Mutating a minibinder against a Clp protease subunit

The target was the ATP-dependent Clp protease proteolytic subunit from Arsenicicoccus piscis.

Target sequence: MLSSRPRARAPARVSPEGRDEQLPDPVRDDADQPGERTVDVYSRLLSERIIYLGTGIDDGVANTVIAQLIHLESESPDQPIALYVNSPGGSIPAMLAIYDAMQFVRCEVHTTCVGEAASTAAVLVAGGEAGHRSMLPHGRVVIHAPAAEGRGAIPDLILEADEVERVRTLLEEILARHTGRSCEQIREDTERDLILTAERALDYGVIDAIMTTRGER

Starting binder, 68 residues: SEEMEEIHQEFFDEQAEAYEIYREKMAEASNEGDEEEEEKVLEEYFVTQAEILLTFLEKLEKAQEEEQ

Modelled complex:
Amino acid sequence: MLSSRPRARAPARVSPEGRDEQLPDPVRDDADQPGERTVDVYSRLLSERIIYLGTGIDDGVANTVIAQLIHLESESPDQPIALYVNSPGGSIPAMLAIYDAMQFVRCEVHTTCVGEAASTAAVLVAGGEAGHRSMLPHGRVVIHAPAAEGRGAIPDLILEADEVERVRTLLEEILARHTGRSCEQIREDTERDLILTAERALDYGVIDAIMTTRGER
Amino acid sequence: SEEMEEIHQEFFDEQAEAYEIYREKMAEASNEGDEEEEEKVLEEYFVTQAEILLTFLEKLEKAQEEEQ
Repeated sequence: MLSSRPRARAPARVSPEGRDEQLPDPVRDDADQPGERTVDVYSRLLSERIIYLGTGIDDGVANTVIAQLIHLESESPDQPIALYVNSPGGSIPAMLAIYDAMQFVRCEVHTTCVGEAASTAAVLVAGGEAGHRSMLPHGRVVIHAPAAEGRGAIPDLILEADEVERVRTLLEEILARHTGRSCEQIREDTERDLILTAERALDYGVIDAIMTTRGER
Repeated sequence: SEEMEEIHQEFFDEQAEAYEIYREKMAEASNEGDEEEEEKVLEEYFVTQAEILLTFLEKLEKAQEEEQ
């Protein structure tokens, strides 16, 4: 499969309806079966080597995207994989797992923002193959720092704050690597939400091109 | 070109419509506490968005070939 439907916050998206145990009723069996339509869309995406991240990012979504990256690599390790992103973001560990897989596979992973790439999703767009990170003209990229928001005893709050700072530093280092900006500049620019329209995202170094046509086939 | 701009505008309009339908259905499922329906609504939304994306890419390629 070229791509799989992303799963956010484990909405347990793994619910393709199975085959009926009796003889199929050609009309009735499609009434409650998103599985057939879902299989069709995954098959179409797969044939184009497309992975579509169109929802929030959680562990289920990450596992699916990673499996698709590995599958597409095994089919054709020398052909690029196209990752299209329209996502509000989500779990940092889940995103980092996707990010690591993108760096690990032999295939170039070409990223395109097609709507919104916010928070962790923005990191994935920036983490695409250099020269092959794109954005549609009306899209936007939103980058912001993670925040600690816990309650409890002060020692527990300190531990949580330390982890948020560690993760923030890591995300800043990844963004700096892919944008060519310093970690200090990234931290300063993301003190509040950094909202980048297509031209601003290009200038900032998150993308390499604004896509008005479909590039490679 | 005017055709390319129309293709892009249609794509964003379709994405926005799909998102609004998703929000309405998810709100209804969440208000009823129906986790199975929430999963179906999310899956349907993903499939719809992916189909919109695939159609958009096909239209861009066809229009690009015609302008070639």

None of these binders was made or assayed, so every structure and outcome is a prediction.

The first mutant changed Leu42 to Thr and Glu61 to Asp in the binder's second helix, and was predicted to bind more strongly than the starting design. Position 42 only grazed the target's Thr55 before and after. Glu61 had formed salt bridges with the target's Arg214 and Arg217, while the shorter Asp kept just the one to Arg214. The binder shifted, and its Glu58 lost a salt bridge to the target's Arg44. These contacts did not explain the gain, but the mutant became the current lead.

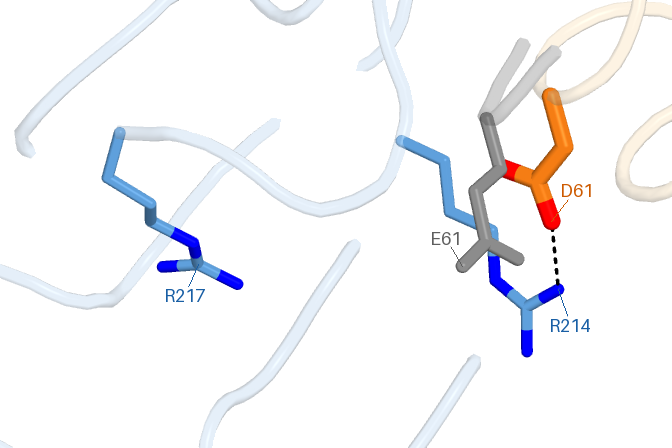
Glu61 to Asp beside Arg214 and Arg217, with the old side chain gray, the new one orange and target residues blue. Here and below, any dashes link polar atoms that lie close in one sampled model; the discussion ignores those that don't recur across predictions.

Once Glu44 to Trp and Thr48 to Trp were in the sequence, predicted affinity was far lower. Thr48 had hydrogen bonded to the target's Arg37, whereas Trp48 lay against the target's Pro26. Position 44 went from no steady contact to brushing the target's Leu23 and Pro24. The binder moved, and the bulky rings were probably a poor trade for the polar contact.

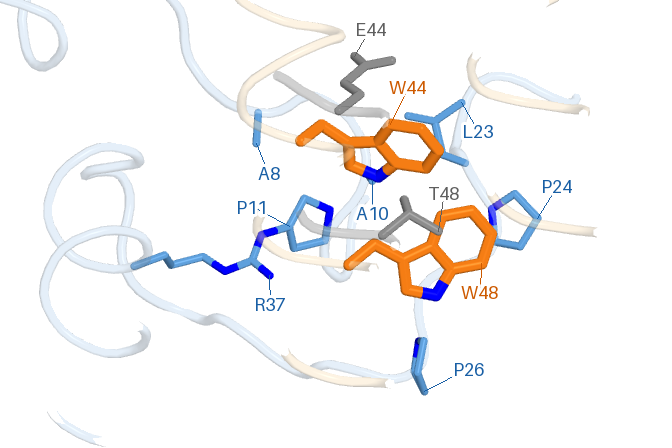
Glu44 to Trp and Thr48 to Trp near the target's Leu23, Pro24, Pro26 and Arg37.

Where Ala50 to Gln and Asp61 to Thr were made, computed affinity fell sharply, and the binder could no longer be placed reliably. Ala50 had sat against the target's Tyr52, where Gln may have lacked room. Thr61 also lacked the charge that had paired with the target's Arg214.

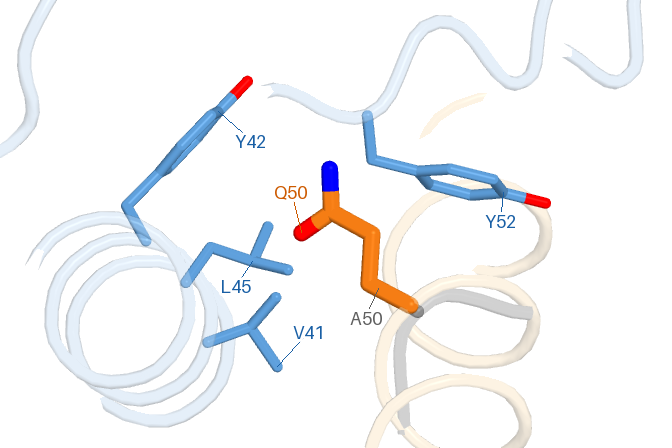
Ala50 to Gln, overlaid on the earlier pose, with the target's Val41, Tyr42, Leu45 and Tyr52.

With Phe12 to Met and Leu57 to Tyr, predicted binding came out much weaker than for the current lead, and the binder's position was uncertain. Phe12, in the first helix, had rested on the target's Leu136 and His138, and Leu57 on its Tyr84 and Arg214. A rigid Tyr ring might not fit where Leu did, though either mutation could have been responsible.

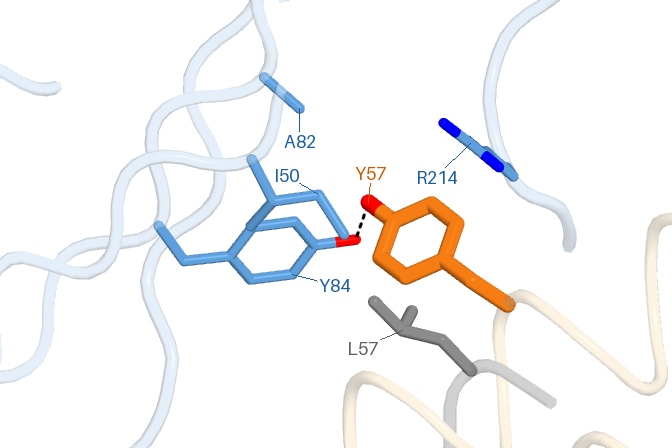
Leu57 to Tyr with the target's Ile50, Ala82, Tyr84 and Arg214.

The model suggested that Asp34 to Ser and Glu38 to Gln left affinity about where it was. The binder shifted, but neither the loop position 34 nor the helical position 38 held a steady target contact before or after. That probably explained why their charges were dispensable. The current lead stayed.

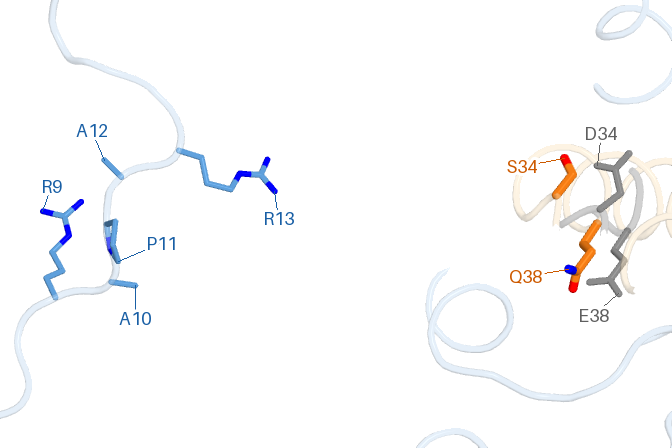
Asp34 to Ser and Glu38 to Gln with the target's Arg9 through Arg13.

The mutant carrying Glu36 to Ile and Phe56 to Leu was expected to bind more weakly than the current lead. Position 36 had no stable partner with either residue. Phe56 had pressed against the target's Leu136, which the smaller Leu hardly reached. The binder's Glu58 regained its salt bridge to the target's Arg44, apparently without making up for the lost hydrophobic contact.

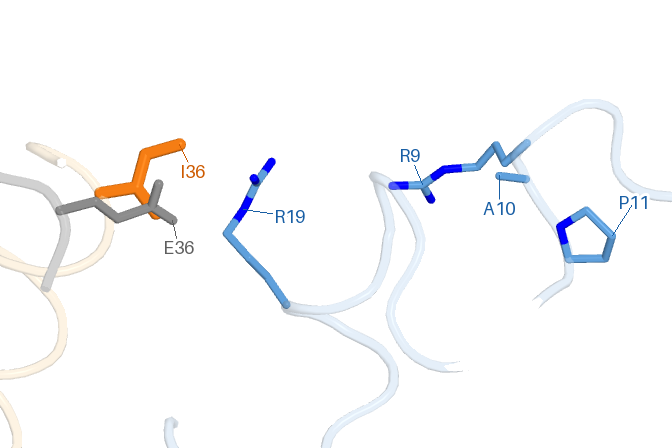
Glu36 to Ile with the target's Arg9, Ala10, Pro11 and Arg19.

Once Glu39 to Tyr and Phe56 to Gln were introduced, modelled affinity was much lower. Position 39, previously without a steady contact, now skimmed the target's Pro11, and the polar Gln56 scarcely met the target's Leu136. The binder shifted, recovering the Glu58 salt bridge but losing contact between its Leu60 and the target's Thr213. Both replacements for Phe56 had loosened the same contact, suggesting that the ring's reach mattered.

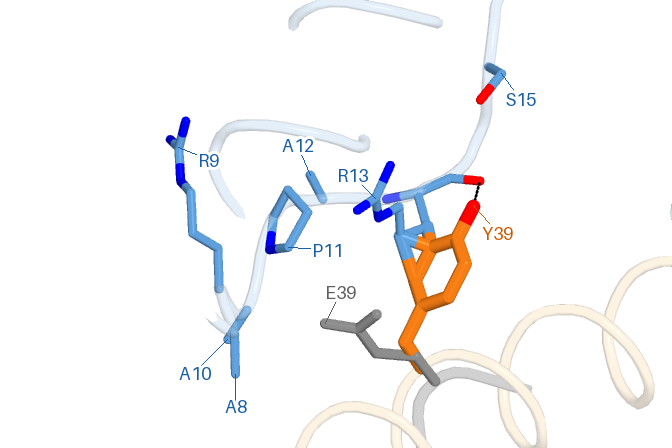
Glu39 to Tyr with the target's Ala8 through Arg13, and Ser15.

Where Glu28 to Pro and Leu53 to Gln were made, predicted affinity dropped steeply, and no dependable binding arrangement emerged. Leu53 had nestled against the target's Tyr52 and Tyr84, an aromatic surface less suited to a polar amide. Glu28 had no steady target contact, but proline could have disrupted the first helix, so the blame could not be assigned.

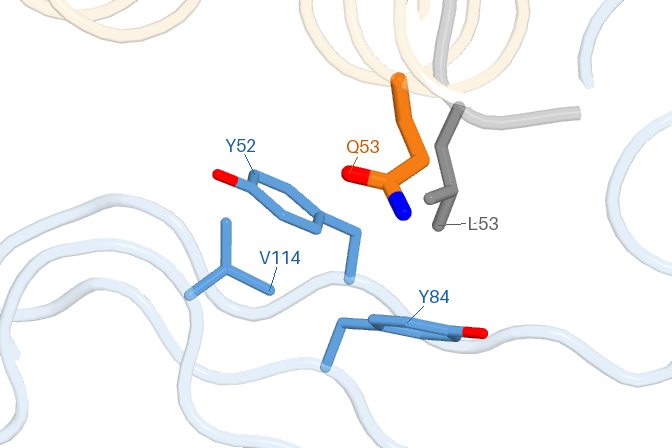
Leu53 to Gln with the target's Tyr52, Tyr84 and Val114.

With Glu32 to Tyr and Glu51 to Ile, computed binding came out far weaker. Position 32 stayed out of steady contact. Glu51 had formed a salt bridge with the target's Arg37 while leaning on its Val41, and the uncharged Ile only grazed both. The binder moved, and its His8, Phe46 and Ala50 lost contact with the target's Pro137, Thr55 and Tyr52, respectively. The salt bridge had plausibly helped hold the helix in place.

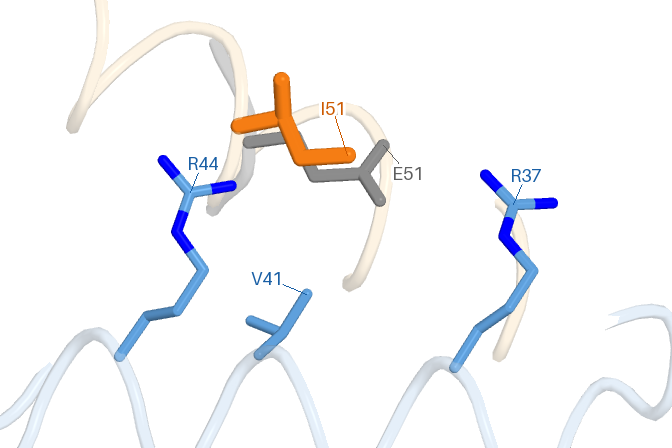
Glu51 to Ile with the target's Arg37, Val41 and Arg44.

The model suggested that Phe12 to His and Val47 to Leu raised affinity. Val47 had touched the target's Arg37 and Thr38, and the longer Leu reached Val41 as well. His12 gave up the contacts Phe had made with the target's Leu136 and His138. As the binder shifted, its Glu44 and Glu58 formed salt bridges with the target's Arg37 and Arg44, respectively. A fuller fit against the target helix may have helped, although neither mutation was tried alone. Both were carried forward.

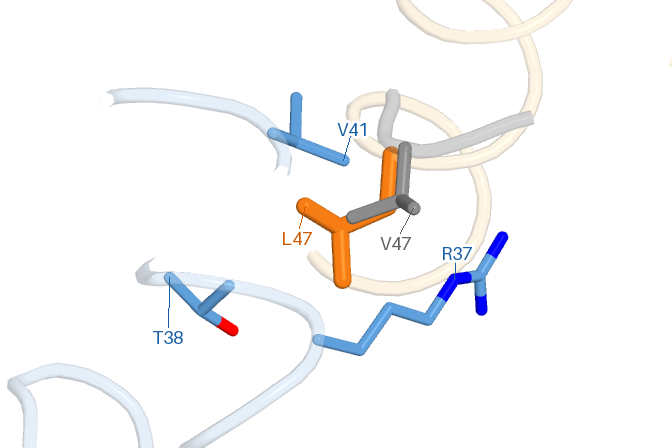
Val47 to Leu with the target's Arg37, Thr38 and Val41.

The mutant with Gln49 to Thr and Glu58 to Asp was predicted to bind more strongly, and became the current lead. Thr49 kept Gln's contact with the target's Tyr52 and added a hydrogen bond to it. The binder's Tyr45 gained a hydrogen bond to the target's Asn86, and its His12 settled against the target's His138. These gains seemingly outweighed the costs: position 58 exchanged its Arg44 salt bridge for a like-charge approach to the target's Glu48, and the binder's Gln15 lost a hydrogen bond to the backbone of the target's Val114.

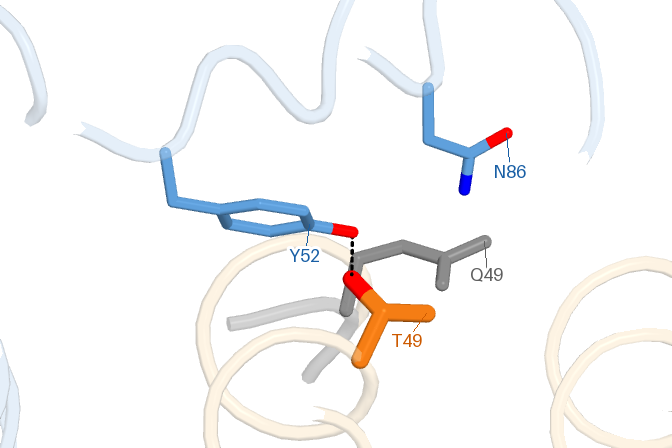
Gln49 to Thr with the target's Tyr52 and Asn86.

Once Leu53 to Lys and Leu54 to Ile were in place, expected affinity was far lower, with no trustworthy placement of the binder. Lys brought a charge to the position that had faced the target's Tyr52 and Tyr84. Like Gln earlier, it was probably too polar there. Leu54 had lain against the target's Arg44 and Leu45, and Ile's different branching may have contributed.

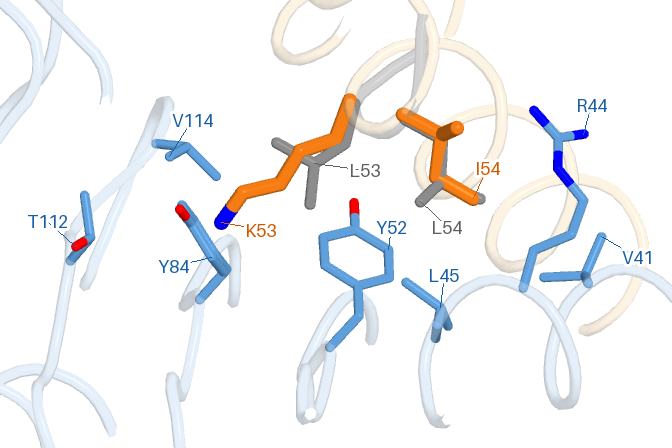
Leu53 to Lys and Leu54 to Ile, overlaid on the earlier pose, with the target's Arg44, Leu45, Tyr52 and Tyr84.

Where Leu47 to Ile and Leu57 to Asn were made, modelled affinity fell a long way. Ile47 retained Leu's contacts with the target's Arg37, Thr38 and Val41. Asn57 still met the target's Arg214 but lost Tyr84, making that missing hydrophobic contact the likelier cause.

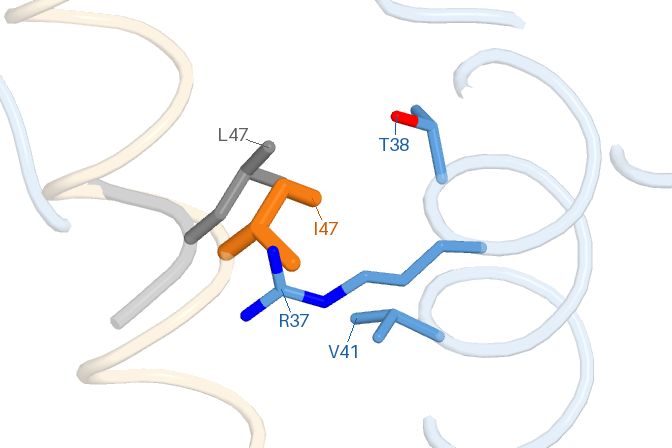
Leu47 to Ile with the target's Arg37, Thr38 and Val41.

With Ala50 to Asn and Leu57 to Ala, predicted binding came out much weaker, and the complex could not be modelled with confidence. Asn50 may have crowded the target's Tyr52, while Ala57 was probably too short to span its Tyr84 and Arg214. Larger, smaller and more polar replacements for Leu57 had all fared badly, though always alongside another mutation.

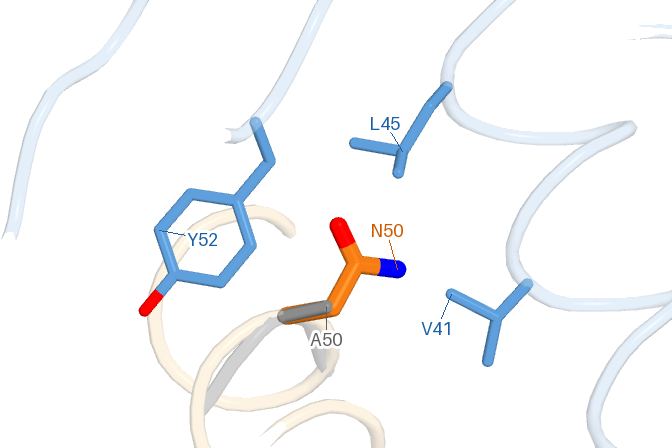
Ala50 to Asn, overlaid on the earlier pose, with the target's Val41, Leu45 and Tyr52.

The model suggested that Phe11 to His and Lys40 to Glu left affinity roughly unchanged. Phe11 had rested on the target's Val114 and Leu136, which His touched only lightly, and position 40 had no steady partner either way. The binder's Tyr45 also lost its hydrogen bond to the target's Asn86. The contacts did not explain why these losses cost so little, and the mutations were not kept.

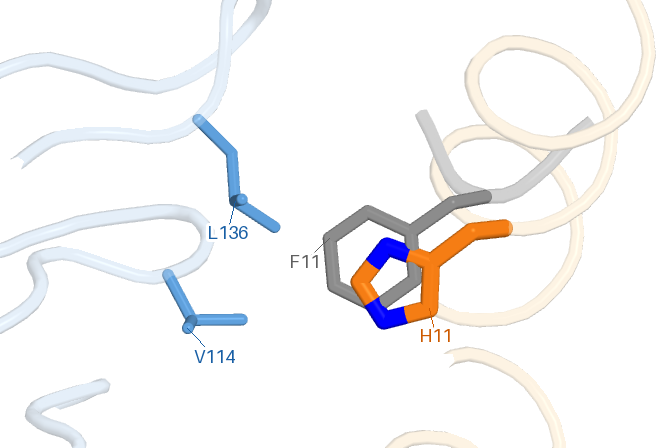
Phe11 to His with the target's Val114 and Leu136.

The best design therefore combined Phe12 to His, Leu42 to Thr, Val47 to Leu, Gln49 to Thr, Glu58 to Asp and Glu61 to Asp. It was predicted to bind far better than the starting design, with a confidently modelled interface.

Final binder: SEEMEEIHQEFHDEQAEAYEIYREKMAEASNEGDEEEEEKVTEEYFLTTAEILLTFLDKLDKAQEEEQ

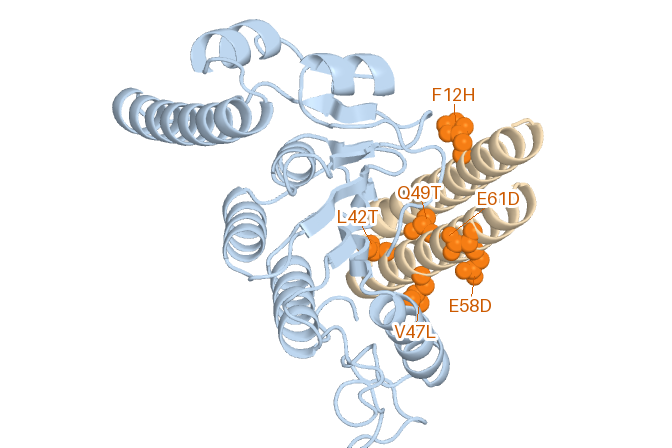
The final complex, with the target pale blue, the binder pale orange and side chains that differ from the start as orange spheres.

Although every mutation was judged as part of a pair, the predictions favored a hydrophobic face on the binder's second helix. That meant Leu47 against the target's Val41, a small Ala50 against Tyr52, Leu53 and Leu57 on the strand tyrosines Tyr52 and Tyr84, Leu54 against Leu45, and an aromatic Phe56 reaching Leu136. Around this face, they favored polar partners: the binder's Glu44, Thr48 and Glu51 for the target's Arg37, Thr49 for Tyr52, and Asp61 for Arg214. A salt bridge to the target's Arg44 appeared optional, and binder positions 11 and 12 tolerated His.

The predictions disfavored mutants with larger polar residues at binder position 50, polar or charged ones at 53, nonaromatic ones at 56, Tyr, Asn or Ala at 57, and hydrophobic replacements for the residues that engaged the target's Arg37 through hydrogen bonding or charge.